Interviewer: The surface in question is one face of a β-sheet, with its adjoining loops, on the iron donor protein CyaY from Rhodospirillaceae. The binder covering it is a nanobody, numbered sequentially along its chain rather than by an antibody scheme.

Target: MSLDENRFITLADQLIERIADAVEDNLETADADIQSGILTITVPGLGQYVINKHTPNREIWVSSPKSGAYHFAHRDGAWVSTRDAAVVLAPLLSAELGVAV

Starting nanobody: QVQLVESGGGLVRTGGSLRLSCAASGSTSENLITKWYRQAPGLQREWIATILWDGRVTYASSVEGRFTGSRENEETVYLYLNNLEPEDTAVYYCEVVFMDDGERYWGQGTQVTVSS

Predicted starting complex, target first:
């Protein structure tokens, strides 16, 4: 059973804003920007992450310049890859960026 | 099967302009991201622009104001390189990301050479 749409949007927006804030606070060489609900994280020497909501599926979609694209679904307070349950959004980004998000 | 074709490179004088294109044939995805990179000899590959499915474009600071990206349609994007300088000499690559299934494709690159 999928999340209610409003609950999904609330949870996803909270996470996206937390990621953007963490990057801006902790990774001085990167730029995080949210426009029309899409977060871009620009990392010199690596490239650009694109992070957005896919509301029909209740997912957060991520394009990583380092490791490719992911679909994350909310499961008990975490955002877990729909293709590999070992992959969790915040730990993935933290490992790739080298800072806590 | 998706095929990626980059084109539009060439030799140009300082101050000149080129239009690069990246065409992804065989695609039916509406959630396609195209990213442009370049690589000069002996240097790491540098991200320079991202063109989203809806036509929004973001740029690296090194090219902002001189380069312009646009999406022609679901298959094709352009990157306009204006006011070129010798430092822009590089092989330019596009990467296409299909967000629906997570597949990534790279072109073989197109050479841009800017002479003084």
């Amino acid at each position: 059973m999928s999340l209610d749409e409003n609950r999904f949007i609330t949870l996803a927006d909270q996470l996206i804003e937390r990621i953007a804030d963490a990057v801006e606070d902790n990774l001085e060489t990167a730029d995080a920007d949210i426009q029309s609900g899409i977060l871009t994280i620009t990392v010199p020497g690596l490239g650009q992450y694109v992070i957005n909501k896919h509301t029909p599926n209740r997912e957060i979609w991520v394009s990583s310049p380092k490791s490719g694209a992911y679909h994350f679904a909310h499961r008990d307070g975490a955002w877990v890859s729909t293709r590999d349950a070992a992959v969790v959004l915040a730990p993935l980004l933290s490992a790739e960026l080298g800072v806590a998000v | 099967q998706v095929q990626l074709v980059e084109s539009g490179g060439g030799l140009v004088r300082t101050g000149g302009s080129l239009r690069l294109s990246c065409a992804a044939s065989g695609s039916t995805s509406e959630n396609l991201i195209t990213k442009w990179y370049r690589q000069a000899p002996g240097l790491q590959r540098e991200w320079i622009a991202t063109i989203l499915w809806d036509g929004r474009v973001t740029y690296a600071s090194s090219v902002e104001g001189r380069f312009t990206g646009s999406r022609e349609n679901e298959e094709t994007v352009y990157l306009y390189l204006n006011n070129l300088e010798p430092e822009d000499t590089a092989v330019y690559y596009c990467e296409v990301v299909f967000m629906d299934d997570g597949e990534r494709y790279w072109g073989q690159g197109t050479q841009v050479t800017v002479s003084s």

How do they meet?

Designer: Every structure and binding outcome here is computed, not measured. The nanobody's CDR1 and CDR2 lie across target I38, Q48, V50 and W61, and its framework W47 rests on target T42, G47 and Q48. CDR3 reaches from target W61 to H71 and R83.

Interviewer: What does R56S+M99H+G102D do to that starting design?

Designer: The modelled interface deteriorates sharply, leaving no reliable pose. In CDR2, R56 had hydrogen-bonded to the backbone of target Q35. In CDR3, M99 lay against target W61, V62 and S63, while G102 grazed A69 and R83. Any of the three changes could be responsible.

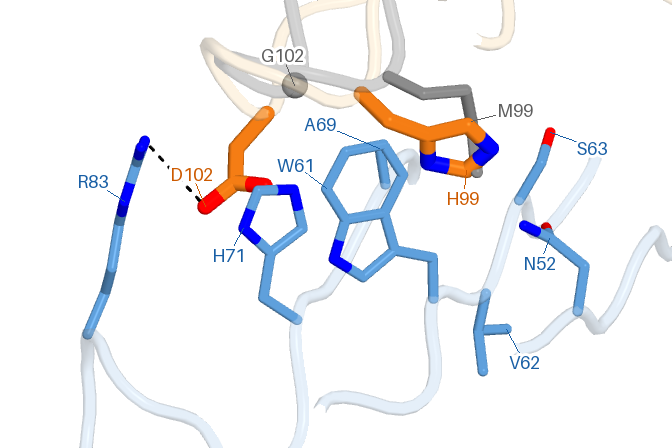
M99H and G102D near target W61, A69 and R83, with old side chains gray, new ones orange and target residues blue. These views use one predicted model apiece and draw its polar contacts as dashes; the text goes by what most predictions agree on, which may be fewer bonds.

Interviewer: And R56L+M99F+D100Y?

Designer: Predicted affinity is much lower. Leucine at 56 touches target Q35 but has no side-chain hydrogen-bond donor. F99 still reaches target W61, whereas its neighbor Y100 loses aspartate's contact with W61 and backbone bonds to H71 and R83. Two aromatic rings may fit this loop poorly.

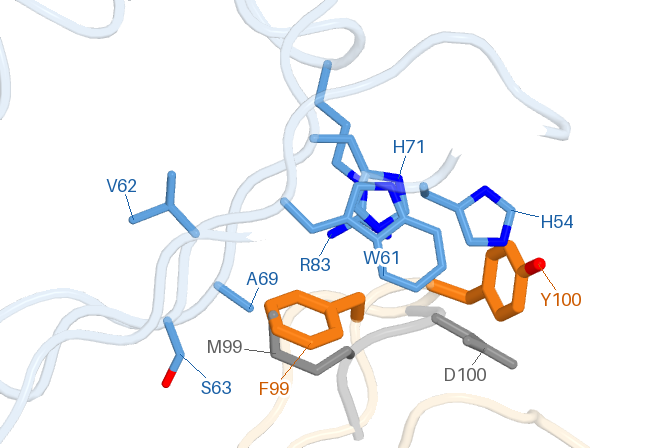
M99F and D100Y with target W61, H71 and R83.

Interviewer: How about T50V+V97I+M99L?

Designer: It is predicted to bind far more weakly. Valine lacks the hydroxyl of CDR2's T50, and the hydrogen bond to target Q48 disappears. In CDR3, I97 stays peripheral and L99 no longer contacts target V62. Binder K35 also loses its bond to target S63, so these modest substitutions cost several interactions together.

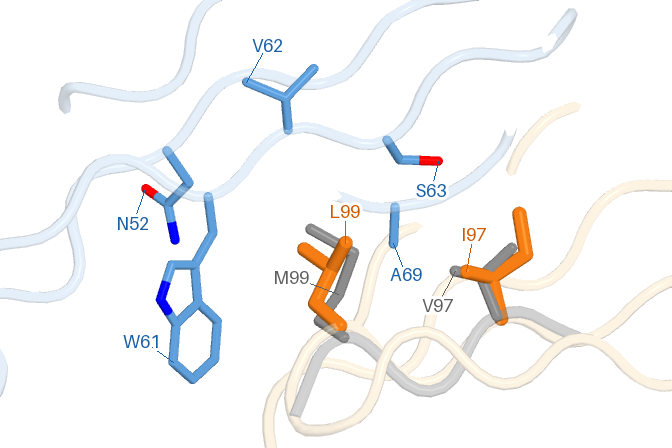
M99L and V97I near target W61, V62 and S63.

Interviewer: What happens with L32V?

Designer: The modelled interface improves, and this becomes the current lead. Neither leucine nor valine at this CDR1 position makes steady contact with the target, so the contacts offer no explanation. An effect on loop shape is conceivable.

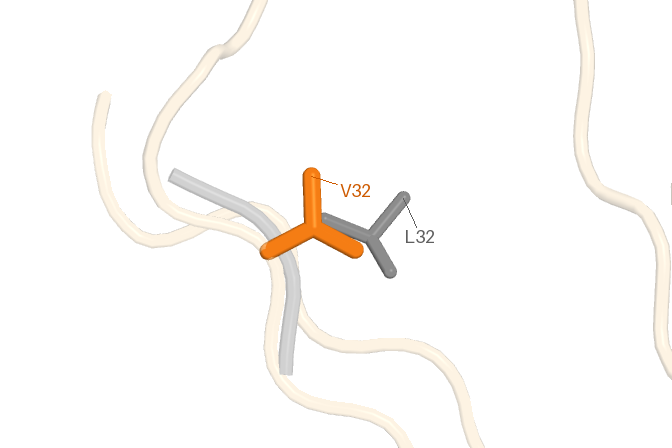
L32V, with no target residue near enough to draw.

Interviewer: And D54N+D101Y+G102S on top of that?

Designer: Predicted affinity is higher, so all three carry forward. In CDR2, the now uncharged N54 brushes target I38. In CDR3, Y101 gives up a backbone bond to target R83, but S102 settles against A69, which glycine only skimmed. That added packing may help, though the credit cannot be divided.

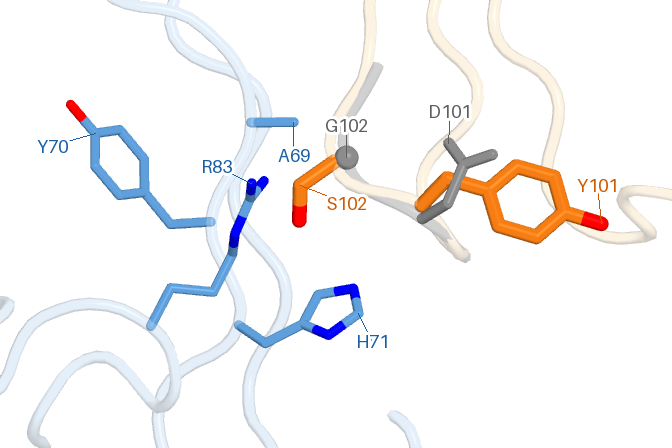
G102S and D101Y beside target A69, H71 and R83.

Interviewer: Where does L52F+S102D+R104T leave things?

Designer: It is predicted to bind more weakly than the current lead. That is despite CDR2's F52 adding contact with target T40, and D102 gaining hydrogen bonds to target H71 and a salt bridge with R83. Meanwhile, CDR3's T104 loosens arginine's contact with target G68, and binder R56 loses its bond to target Q35. New polar contacts need not mean a net gain.

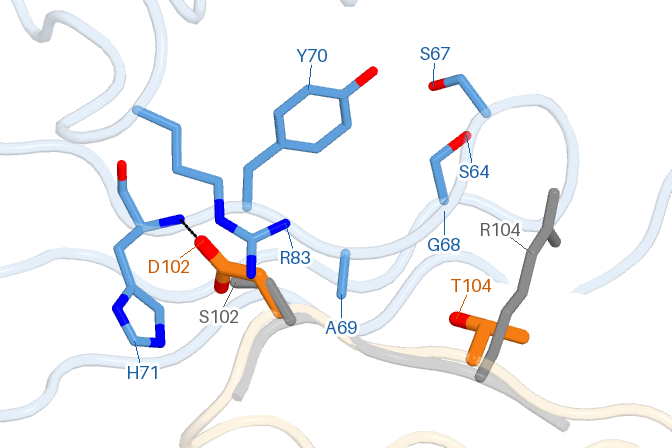
S102D and R104T with target G68, H71 and R83.

Interviewer: What about K35L+W53S+M99N?

Designer: The combination is predicted to be strongly deleterious, and no pose can be trusted. CDR1's K35 had bonded to target S63 and the Q48 backbone, which a leucine side chain cannot do. CDR2's W53 covered target I38 and N52, and M99 lay on W61. Their smaller, polar replacements probably leave those surfaces poorly covered.

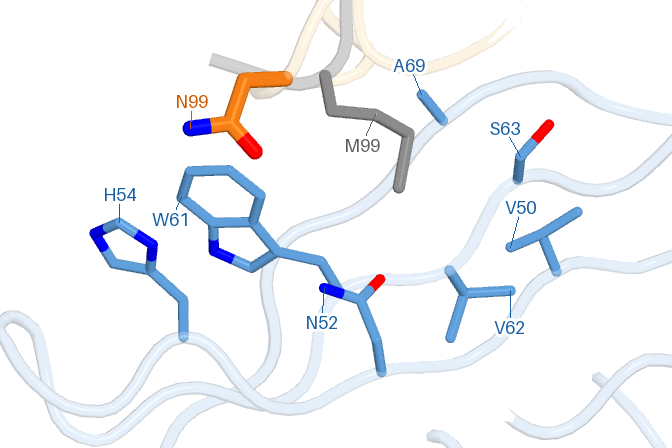
M99N, overlaid on the earlier pose, near target W61, V62 and S63.

Interviewer: Suppose the only change is Y101D.

Designer: That is predicted to be neutral, and the current lead stays. Both residues just graze target R83, so the negative charge finds no salt bridge. Binder R56 loses its bond to target Q35 without evident cost. In this setting, the side chain at 101 seems to matter little.

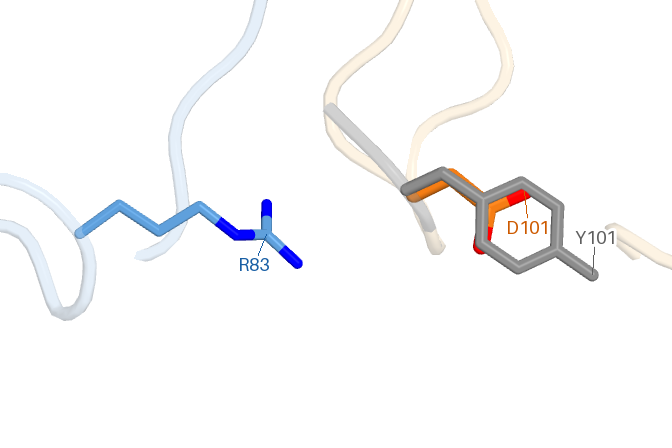
Y101D beside target R83.

Interviewer: How does I33S+W53F+R56Q fare?

Designer: The modelled interface deteriorates badly, with no dependable placement of the nanobody. CDR1's I33 had rested on target V50, a hydrophobic pairing serine would struggle to replace. Phenylalanine offers target I38 a smaller ring, and glutamine lacks the reach and charge of the arginine beside target Q35. Their separate effects are unknown.

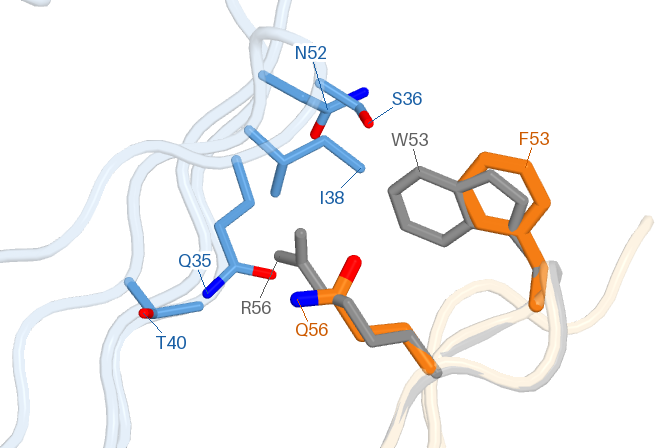
R56Q and W53F, overlaid on the earlier pose, near target Q35, I38 and N52.

Interviewer: And K35D+S102V+R104Q?

Designer: Predicted affinity is lower. The short, acidic D35 loses both of lysine's hydrogen bonds, and binder T50 stops bonding to target Q48. Q104 only skims target G68 and A69. V102 extends its packing from target A69 to H71 and R83, but any benefit appears outweighed.

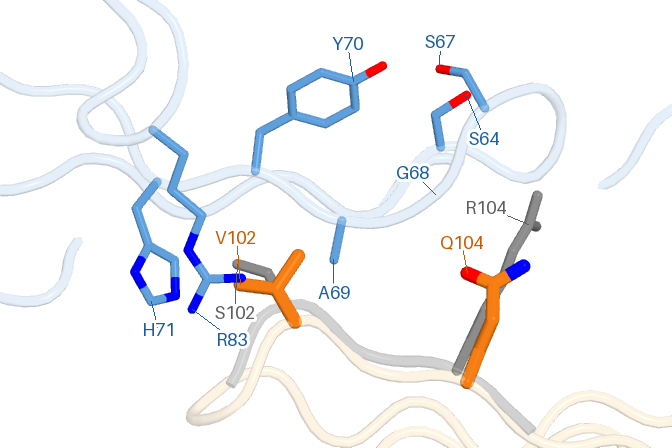
S102V and R104Q with target G68, A69, H71 and R83.

Interviewer: What does S102D do alone?

Designer: It is predicted to bind much more weakly. Aspartate stays on target A69 and bonds to its backbone, but this time forms no salt bridge with R83. Binder K35 loses its bond to target S63. Partly burying a charge without a partner could explain the penalty.

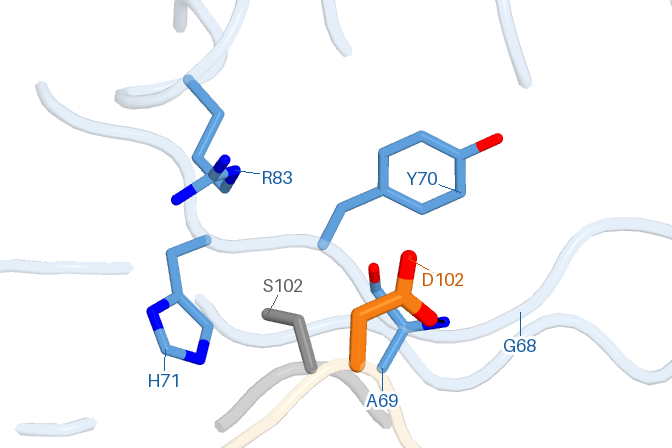
S102D with target A69, H71 and R83.

Interviewer: What comes of I33T+T50K+S102N?

Designer: A large deterioration of the modelled interface, with no credible pose. Threonine makes position 33 more polar opposite target V50, lysine may crowd the place where T50 bonded to target Q48, and asparagine puts an amide where serine met target A69. These are possible causes only.

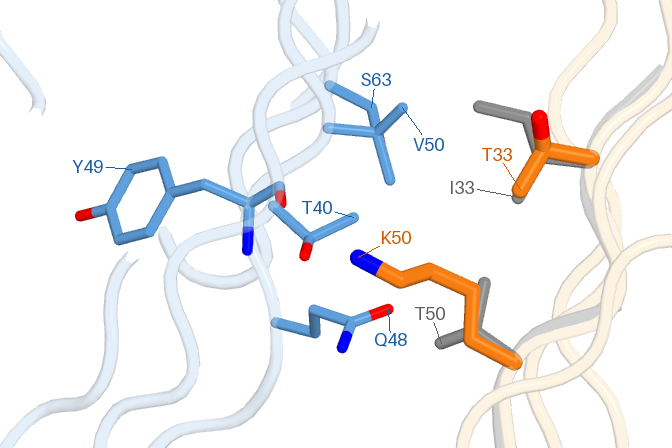
T50K and I33T, overlaid on the earlier pose, near target Q48 and V50.

Interviewer: And K35Q+R56Y+R104L?

Designer: The set is predicted to be deleterious. Glutamine at binder position 35 hardly reaches target Q48 and makes neither of lysine's bonds. Y56 lies against the target's Q35 without arginine's backbone bond, and L104 has only a glancing contact with target G68. All three remove positive charge and loosen an interaction.

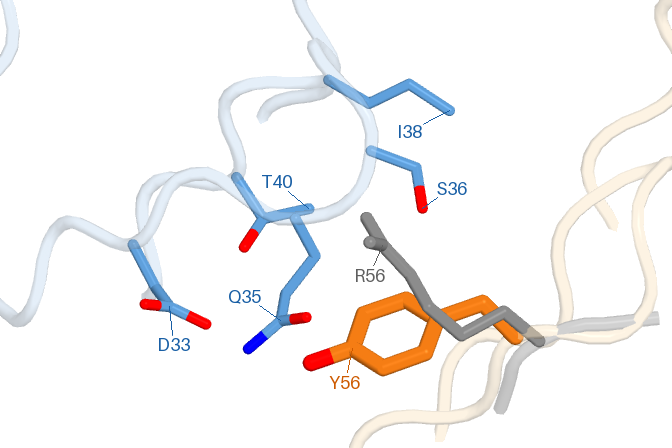
R56Y near target D33, Q35 and I38.

Interviewer: How does T28L+Y101D+S102L compare?

Designer: It is predicted to bind more tightly and becomes the current lead. L102 spreads across target A69, Y70, H71 and R83, where serine covered only A69. D101 regains the backbone bond to target R83, while CDR1's position 28 remains without steady contact. Binder R56 gains a bond to the target I38 backbone, though binder K35 loses S63 and R104 leaves G68. Leucine's broader packing is a plausible contributor, but this design does not isolate it.

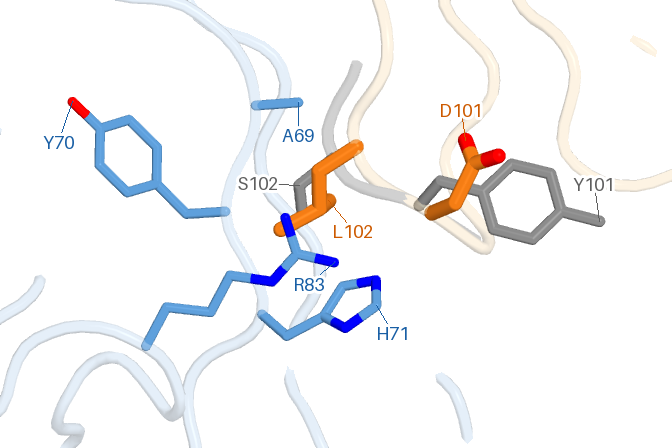
S102L and Y101D with target A69, Y70, H71 and R83.

Interviewer: What about N31G+T50I+D101N?

Designer: Predicted affinity drops. Glycine removes the CDR1 side chain that touched target W61. I50 contacts target Q48 but cannot supply threonine's hydrogen bond, and binder K35 loses its bond to Q48 too. N101 keeps the backbone bond to target R83, so suspicion falls more on the other two changes.

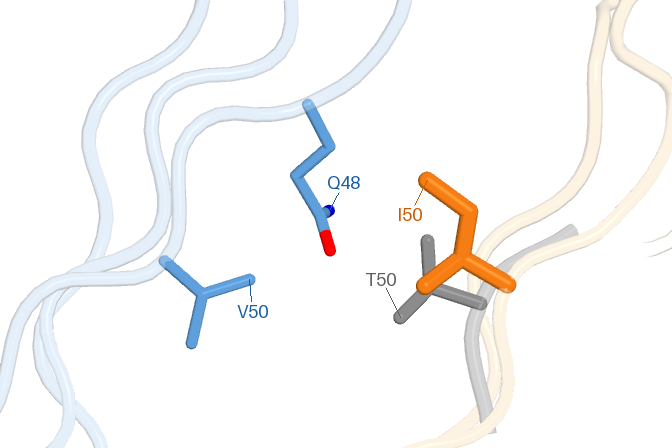
T50I beside target Q48 and V50.

Interviewer: And L102G by itself?

Designer: The modelled interface deteriorates greatly. Packing across target A69, Y70, H71 and R83 shrinks to a faint touch on A69, and binder M99 loses A69 too. Added contacts from binder D100 do not compensate. This single change shows that leucine matters in the model, presumably by filling that patch, although glycine may also loosen the loop.

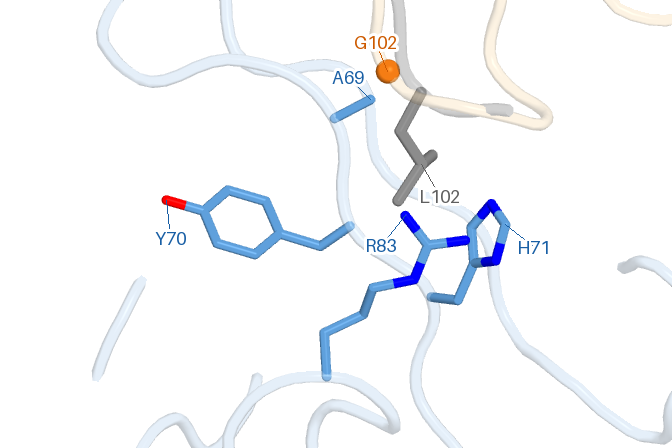
L102G with target A69, Y70, H71 and R83.

Interviewer: What is the result of N31V+L52F+R56L?

Designer: It is predicted to bind far more weakly, and the pose shifts. None of the new residues makes steady contact. Previously N31 touched target W61, L52 covered target I38 and V50, and R56 formed a salt bridge with target D33 plus hydrogen bonds to T40 and the I38 backbone. Leucine cannot reproduce that polar network, but the shift prevents assigning blame.

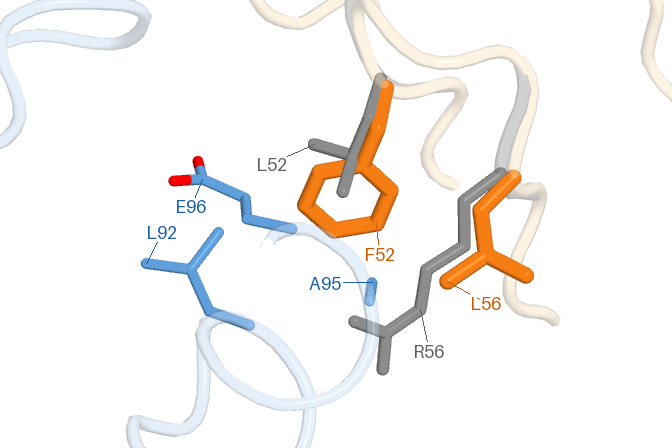
R56L and L52F, with the old binder overlaid on the new pose, near target L92, A95 and E96.

Interviewer: Which design comes out best overall?

Designer: The one carrying T28L+L32V+D54N+G102L relative to the start, with position 101 back to aspartate. Its modelled interface is confident and greatly improved.

Its sequence is: QVQLVESGGGLVRTGGSLRLSCAASGSLSENVITKWYRQAPGLQREWIATILWNGRVTYASSVEGRFTGSRENEETVYLYLNNLEPEDTAVYYCEVVFMDDLERYWGQGTQVTVSS

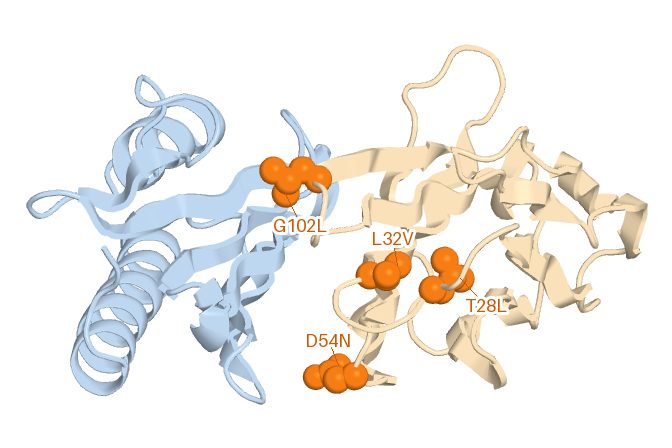
The final complex, with the target pale blue, the binder pale orange and side chains that differ from the start as orange spheres.

Interviewer: So what does this target want from a binder?

Designer: The predictions favor hydrophobic cover for the sheet: binder I33, L52 and W53 over target V50 and I38, framework W47 by target T42, and flexible M99 on target W61, with N31 alongside. They favor hydrogen-bonding side chains around target Q48, supplied by binder K35, T50 and T58, and a long, positive R56 toward target D33. Much of this rests on contacts and combined changes, so individual requirements remain uncertain.

The clearest preference is at binder position 102, where leucine covers target A69, Y70, H71 and R83. Position 101 appears more tolerant, bonding through its backbone, and valine is favored over leucine at 32 without direct contact. The predictions argue against glycine or aspartate at 102, and more tentatively against stripping the hydrogen bonds around target Q48 or making the hydrophobic contacts smaller and more polar.